# Side-chain replacements in a minibinder against a stress-response A/B barrel protein

Target, a Mycobacteriales stress-response A/B barrel domain-containing protein (possibly one domain of it): MPVIHVVTFTFAPDVADEVMADLGAALDDFAPRTGAIRYYHGPDIGVRDGNAHYAVTAVFEGRNAFLDYISDPEHLRLIRDKVAPHLQSRSAVQFDVAPDGFNSPRDAAVFGSAR

Starting 64-residue minibinder: MTLEELIEELGREFDAAPPRDKSRVYTEAMRRVEEKGRALGLSPEEIDAAQLRVLPKMLDFFGI

Backbone model:
Amino acid sequence: MPVIHVVTFTFAPDVADEVMADLGAALDDFAPRTGAIRYYHGPDIGVRDGNAHYAVTAVFEGRNAFLDYISDPEHLRLIRDKVAPHLQSRSAVQFDVAPDGFNSPRDAAVFGSAR
Amino acid sequence: MTLEELIEELGREFDAAPPRDKSRVYTEAMRRVEEKGRALGLSPEEIDAAQLRVLPKMLDFFGI
């Protein structure tokens, strides 16, 4: 059963922009090796006050793929070097999704046309 | 104190630290693992591996 991973986090305000740029580049490089079916990350778009600074959201084939992701040494080094020194707050959830939950006609039209 | 005993102690210190101190406690923990590893004559690769063994104890706060 597929698993959706959602995490949001904030960094210390004095270094947040620099940290997010560095993290974003590292996650762009790492994304193909996460084992995720889909792997998205990015800064908050800035249209509402009080939001977190940055998010990762991903789709894994199942719980084992997610467990492999959270134990991957490359991922752990990324956290050690780019996240943990600067993190101010974090909130996360993982939940199971039925396989057909990704294939709604609306989602297929949006992502299928994005090329 | 052995490296294994240090790793367990650092996990307990991190768990006990309030959220506002977690990054500082983390930074000190990584420094203490490096310092201990150097004192034991560990290679840079062995020190890296030791730091990665501590980090899973902290993923509830730092995981992405």
């Amino acid at each position: 059963m597929p698993v959706i991973h959602v995490v949001t986090f904030t960094f210390a305000p004095d270094v947040a922009d620099e940290v997010m740029a560095d993290l974003g580049a590292a996650l762009d490089d790492f994304a193909p090796r996460t084992g995720a079916i889909r792997y998205y990350h990015g800064p908050d778009i800035g249209v509402r006050d009080g939001n977190a600074h940055y998010a990762v959201t991903a789709v894994f084939e199942g719980r084992n793929a997610f467990l492999d992701y959270i134990s991957d040494p490359e991922h752990l080094r990324l956290i050690r070097d780019k996240v943990a020194p600067h993190l101010q707050s974090r909130s996360a959830v993982q939940f199971d999704v039925a396989p057909d939950g990704f294939n709604s006609p609306r989602d297929a039209a949006v992502f299928g046309s994005a090329r | 104190m052995t490296l294994e005993e240090l790793i367990e102690e650092l996990g307990r210190e991190f768990d006990a630290a309030p959220p506002r101190d977690k990054s500082r406690v983390y930074t000190e923990a990584m420094r203490r693992v490096e310092e201990k590893g150097r004192a034991l004559g560990l290679s840079p690769e062995e020190i890296d591996a030791a730091q990665l063994r501590v980090l899973p104890k902290m993923l509830d706060f730092f995981g992405i």

The target's site combines hydrophobic residues (F9, L76, I79, V83, A84, P85, L87) with arginines (R77, R80, R90). The binder meets it with helices 2 and 3 and its C-terminal tail. All structures and binding outcomes here are computational estimates, and none has been measured. Residues below belong to the binder unless assigned to the target.

## Trial 1: L52D+F62Q

Can L52D+F62Q out-bind the starting design?

Result: No, it is predicted to fall far short, with no reliable pose. In helix 3, L52 packs against target P73, L76, R77 and R80, and F62 against target A84 and L87. Polar replacements probably suit these nonpolar contacts poorly, though neither is tested alone.

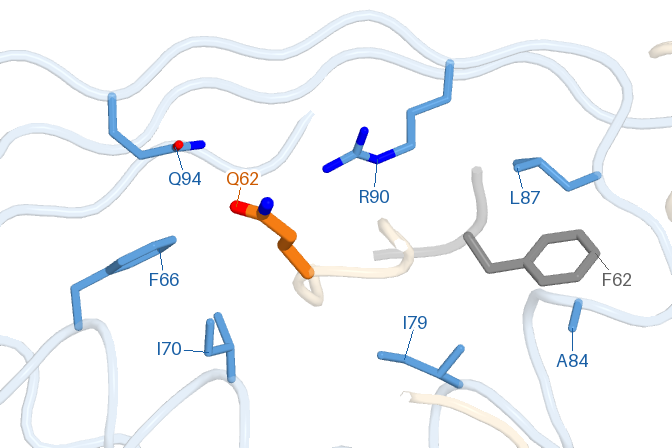
F62Q overlaid on the earlier pose near target A84 and L87, with the old side chain gray, the new orange and target residues blue. Only one of the repeated predictions is pictured each time, with dashes for its possible hydrogen bonds; a bond that most other predictions lack is treated as absent in the text.

## Trial 2: S23W+G63Y

Would S23W+G63Y bind better or worse than the starting design?

Result: Far worse in the prediction, which cannot place it confidently. S23 in helix 2 hydrogen-bonds to the backbone of target A84 and L87, while the tail's G63 bonds through its backbone to target R90. Large rings may crowd either spot.

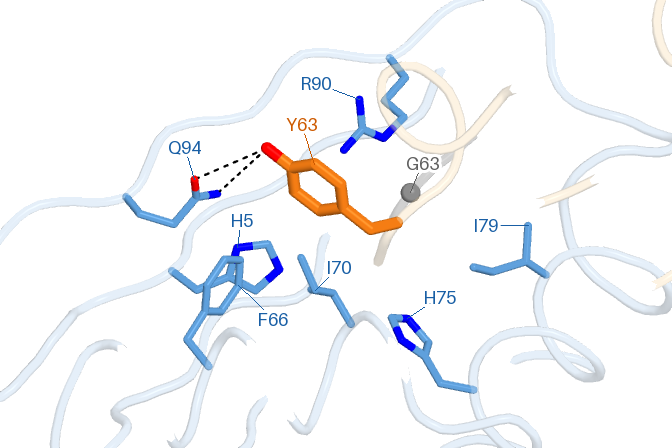
G63Y near target H5, H75 and R90.

## Trial 3: Y26F+V54L

Is Y26F+V54L a favourable change?

Result: Yes, predicted binding improves, and both replacements carry forward. F26 in helix 2 keeps the packing against target R80, A84 and P85 but loses tyrosine's hydrogen bond to the target R80 backbone, which therefore seems dispensable. Position 54 makes no lasting target contact either way. The contacts do not explain the gain.

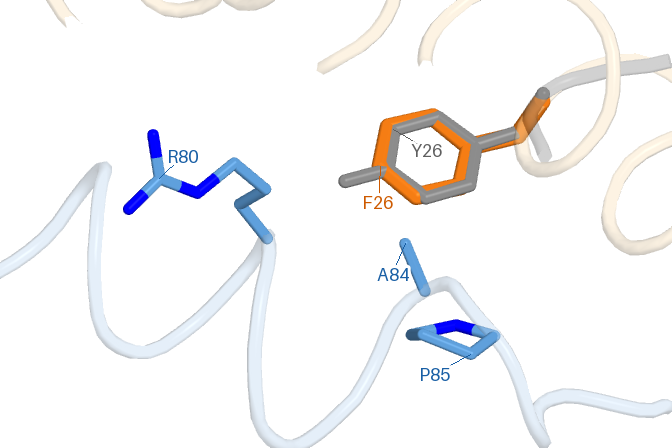
Y26F beside target R80, A84 and P85.

## Trial 4: L59Y+F62M

Can L59Y+F62M out-bind the best design so far?

Result: No, its predicted binding is weaker. L59 in helix 3 rests on target L76; Y59 also reaches target I70, H75 and I79, hydrogen-bonding to the histidine. M62 keeps target A84 but trades target L87 for I79. Losing F62's ring may outweigh the added contacts.

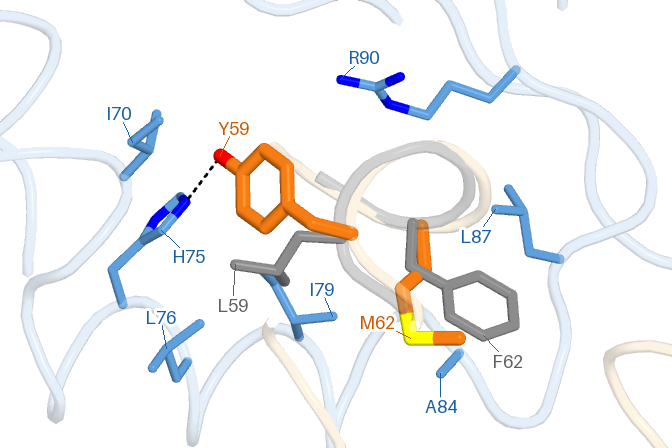
L59Y+F62M among target H75, L76, I79 and A84.

## Trial 5: L40D

Would L40D bind better or worse than the best design so far?

Result: Neither; predicted binding is about the same, and the variant is set aside. Neither leucine nor aspartate at this helix 2 position steadily touches the target. Q51 gains packing against target R80 without evident benefit.

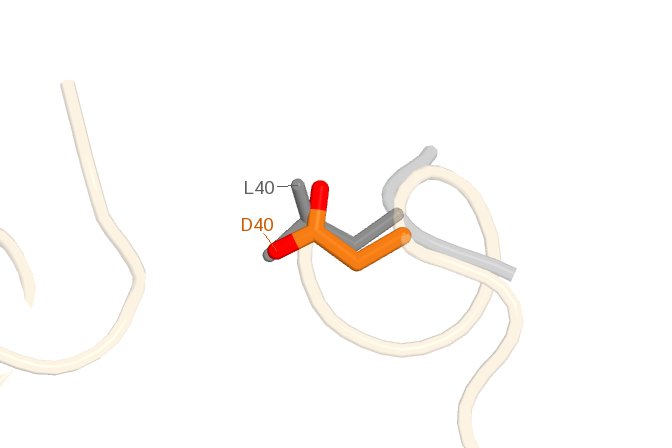
L40D, with no target residue close enough to draw.

## Trial 6: L59K+D60N+G63A+I64L

Does L59K+D60N+G63A+I64L favour binding?

Result: No, it is predicted to be unfavourable. K59 loses leucine's contact with target L76, plausibly because a charge suits that surface poorly. N60 loses a backbone hydrogen bond to target R90, while A63 keeps its own. L64 retains backbone bonds to target H5 and Y69 and adds one to H75, but trades target V83 for L78. No single cause is isolated.

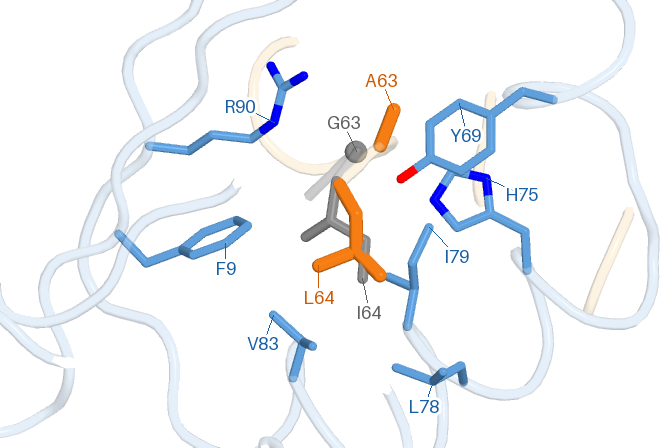
I64L+G63A near target F9, H75, I79 and R90.

## Trial 7: L52R+L59H

Can L52R+L59H beat the best design so far?

Result: No, modelled binding is far weaker, with no dependable pose. Both leucines cover target L76, and L52 also meets target P73 and R77. The replacements probably sacrifice hydrophobic packing, and R52 may repel the target's nearby arginines.

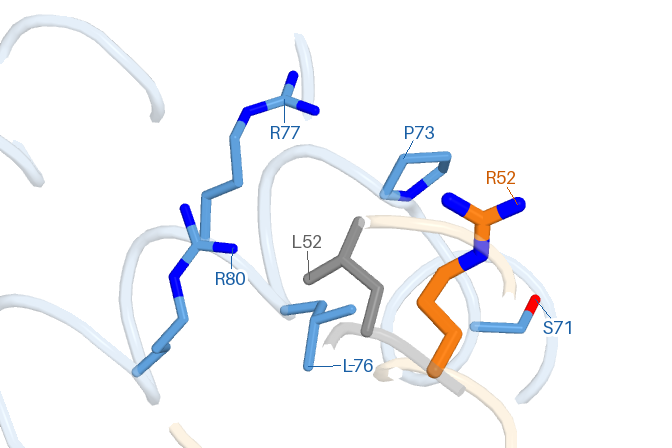
L52R near target L76, R77 and R80.

## Trial 8: P19T+T27V+E34A+L40D

Would P19T+T27V+E34A+L40D strengthen or weaken binding?

Result: It strengthens predicted binding, and all four helix 2 replacements carry forward. T27 only grazes target P85, whereas V27 packs against it; exchanging a hydroxyl for a methyl plausibly suits that nonpolar ring. T19 newly brushes target Q88, and positions 34 and 40 stay off the interface. L40D alone is neutral, and no replacement can claim individual credit.

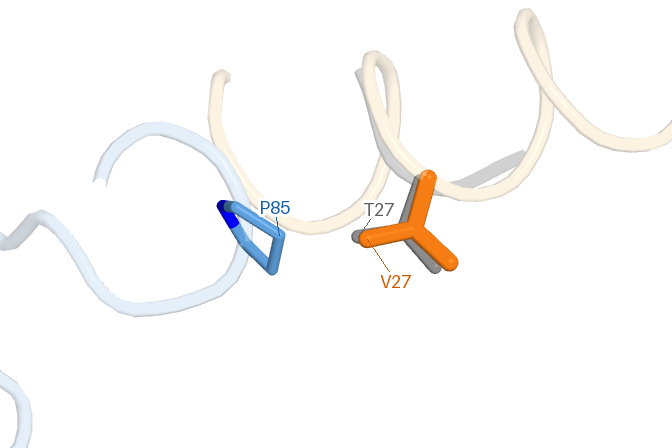
T27V beside target P85.

## Trial 9: F26I+D48E+P56I+F61Y

Is F26I+D48E+P56I+F61Y favourable?

Result: No, it is predicted to be strongly unfavourable. F26's packing against target R80, A84 and P85 dwindles to a glancing contact with the alanine. E48 preserves salt bridges to target R77 and R80, I56 packs more closely against target L76, and position 61 still only skims target L87 and R90. The missing ring at 26 is a plausible but unproven cause.

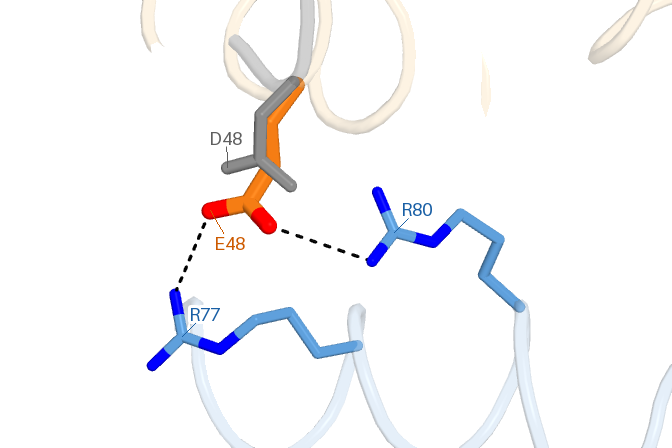
D48E beside target R77 and R80.

## Trial 10: P56V

Can P56V out-bind the best design so far?

Result: Yes, it is predicted to, and it carries forward. Both residues merely brush target L76, and I64 loses its packing against target H75, so contacts do not explain the gain. Removing proline may steady helix 3. P56I also removes it, but its companions could mask any benefit.

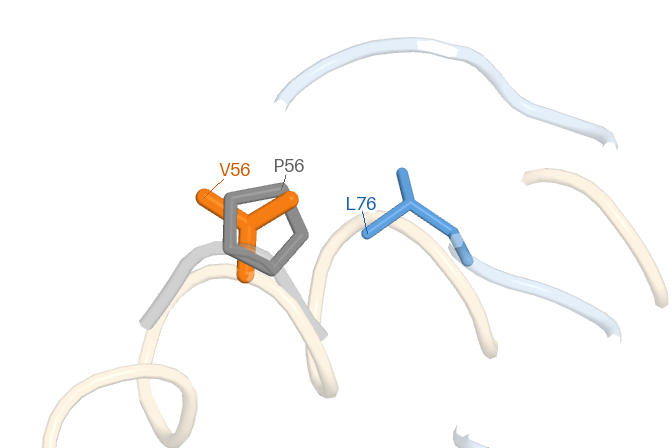
P56V beside target L76.

## Trial 11: L52I+L55E+F61W+I64T

Would L52I+L55E+F61W+I64T bind better or worse?

Result: Far worse by prediction, with no trustworthy pose. Beforehand, L52 meets target P73, L76 and R77; L55 meets target L76, I79 and R80; F61 meets target L87; and I64 nestles among target F9, L27, I79 and V83. Charged E55 and polar T64 seem especially ill suited to such greasy surroundings.

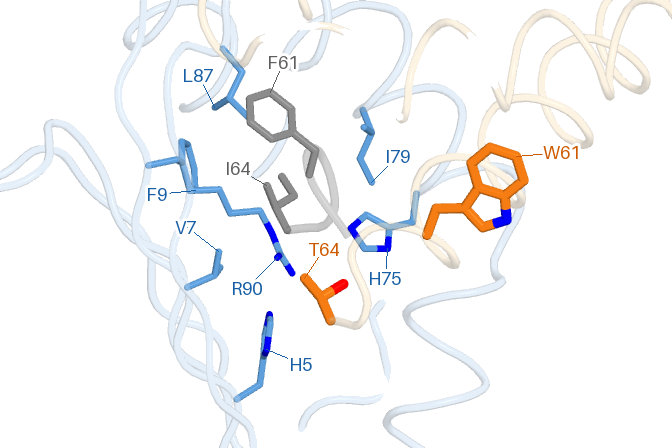
I64T+F61W overlaid on the earlier pose near target F9, I79 and L87.

## Trial 12: Q51F+F62Y+G63A+I64W

Is Q51F+F62Y+G63A+I64W a helpful change?

Result: No, computed binding drops sharply and the pose is uncertain. Phenylalanine cannot reproduce a side-chain hydrogen bond like Q51's to target R80. The other replacements enlarge residues lying against target L87, R90 and F9 respectively, and may overcrowd the tail.

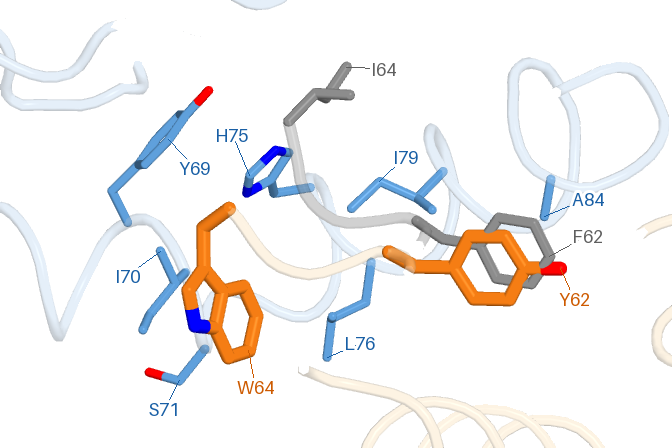
I64W+F62Y overlaid on the earlier pose near target Y69, I79 and A84.

## Trial 13: L52M+L55F+V56L+F62Y

Can L52M+L55F+V56L+F62Y outdo the best design so far?

Result: No, it is predicted to fall short. M52 trades target P73 for R80, F55 and L56 keep their predecessors' contacts, and Y62 adds a backbone bond to target R90. Meanwhile S23 loses its bonds to target A84 and L87, suggesting that a bulkier helix 3 shifts helix 2.

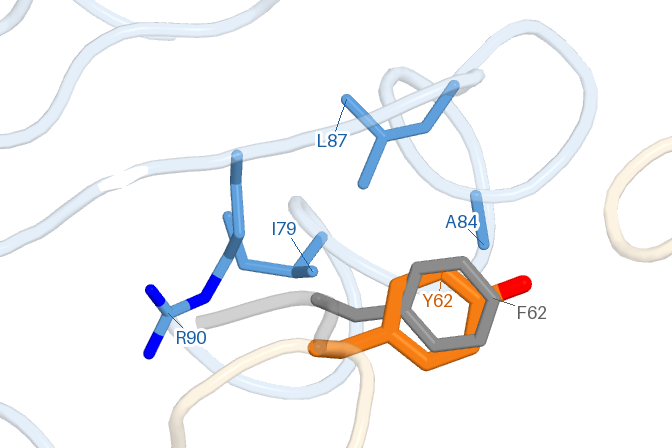
F62Y near target A84, L87 and R90.

## Trial 14: F62W

Would F62W bind better or worse than the best design so far?

Result: Far worse, as modelled. W62 keeps target A84 and L87 and adds target I79, while I64 regains target H75. These contacts do not explain the loss. Since methionine and tyrosine also appear in weaker variants, the site may prefer phenylalanine's particular shape.

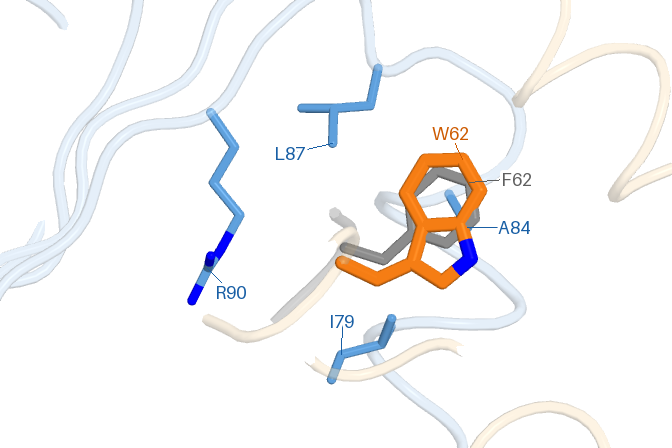
F62W near target I79, A84 and L87.

## Trial 15: D48S+L52I+L55E+F61M

Does D48S+L52I+L55E+F61M favour binding?

Result: No, the prediction is strongly unfavourable, without a credible pose. Serine cannot form D48's salt bridges to target R77 and R80, and M61 removes a ring from beside target L87. L52I+L55E recurs from trial 11, casting suspicion on disrupted packing around target L76.

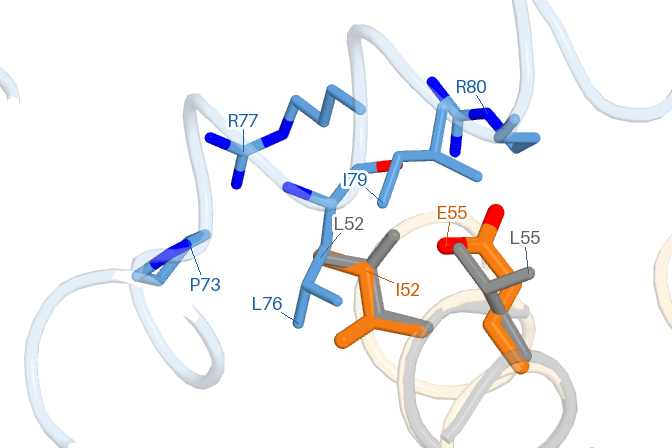
L52I+L55E overlaid on the earlier pose near target L76, I79 and R80.

## Trial 16: S23P+F26H

Can S23P+F26H out-bind the best design so far?

Result: No, weaker binding is expected. P23 still touches target P85 but lacks the hydroxyl that bonds to target A84 and L87. H26 keeps phenylalanine's partners and adds a bond to the target R80 backbone. Either the lost serine bonds or the more polar ring could be responsible.

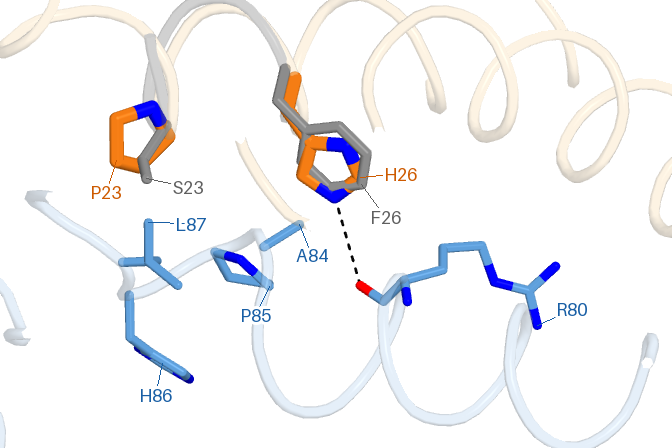
F26H+S23P near target R80, A84, P85 and L87.

## Trial 17: S23P+V56E

Would S23P+V56E bind better or worse?

Result: Far worse in the prediction. P23 again forfeits serine's hydrogen bonds, and E56 presses against target L76, which valine only grazes. A charge on that hydrophobic surface may explain why the drop exceeds trial 16's.

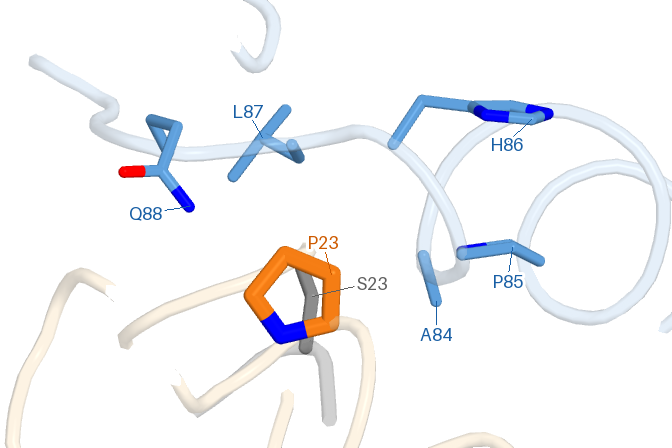
S23P near target A84, P85 and L87.

## Trial 18: S23V+F62W

Is S23V+F62W favourable?

Result: No, predicted binding is far weaker. V23 touches target P85 without serine's hydrogen bonds, V27 loses that same proline, and W62 again adds target I79. F62W alone brings a large predicted loss, so S23V's share is unclear.

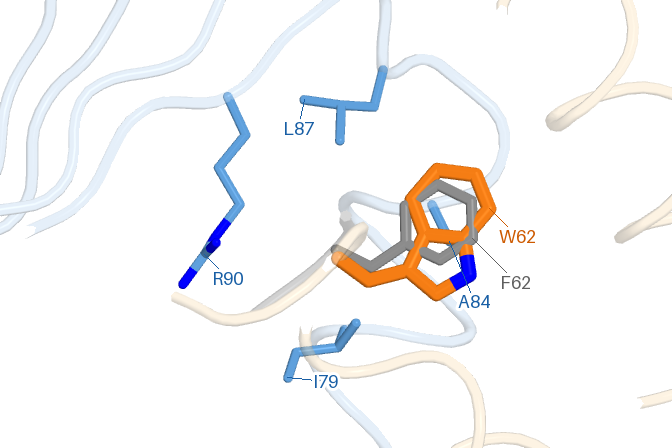
F62W beside target I79, A84, L87 and R90.

## Trial 19: E9D+S23P+V27L+L54V

Can E9D+S23P+V27L+L54V beat the best design so far?

Result: No, it falls short in the prediction. L27 keeps contact with target P85, while positions 9 (helix 1) and 54 remain off the interface. P23 only brushes target L87, making the lost serine bonds a plausible cause.

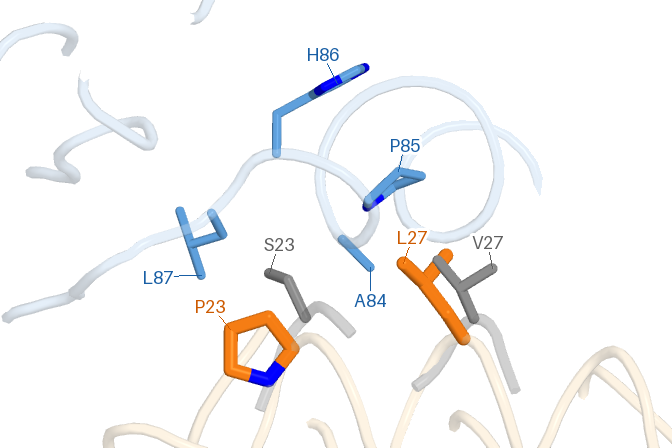
S23P+V27L near target A84, P85 and L87.

## The overall best design

The best design carries P19T+Y26F+T27V+E34A+L40D+V54L+P56V. It has a confidently modelled interface and is predicted to bind far better than the start.

Its sequence: MTLEELIEELGREFDAAPTRDKSRVFVEAMRRVAEKGRADGLSPEEIDAAQLRLLVKMLDFFGI

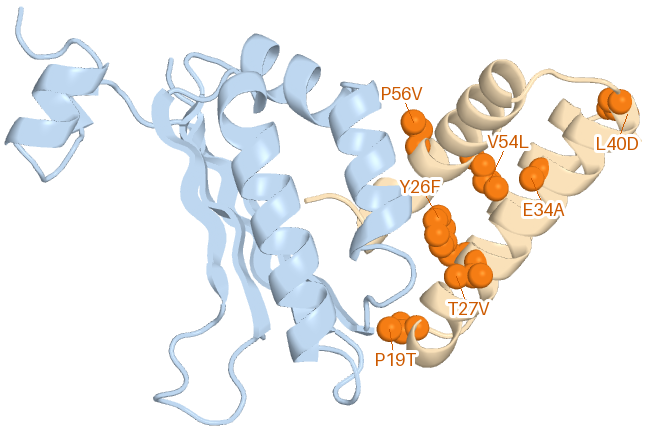
The final complex, with the target pale blue, the binder pale orange and replaced side chains as orange spheres.

## What this target wants

In helix 2, the predictions favour a small hydrogen-bond donor, S23, facing the backbone of target A84 and L87, with aromatic F26 and nonpolar V27 against target P85. In helix 3, they favour acidic D48 and polar Q51 by the target's arginines, leucines at 52, 55 and 59 over target L76, valine rather than proline at 56, and F61 and F62 against target L87. At the C-terminal end, they favour keeping the backbone bonds from D60 and G63 to target R90, and hydrophobic I64 beside target F9.

They argue against tryptophan at 62 and, less directly because these replacements come in groups, against charges around target L76, losing S23's hydroxyl or F26's ring, and a bulkier tail. Extra contacts alone do not ensure better predicted binding.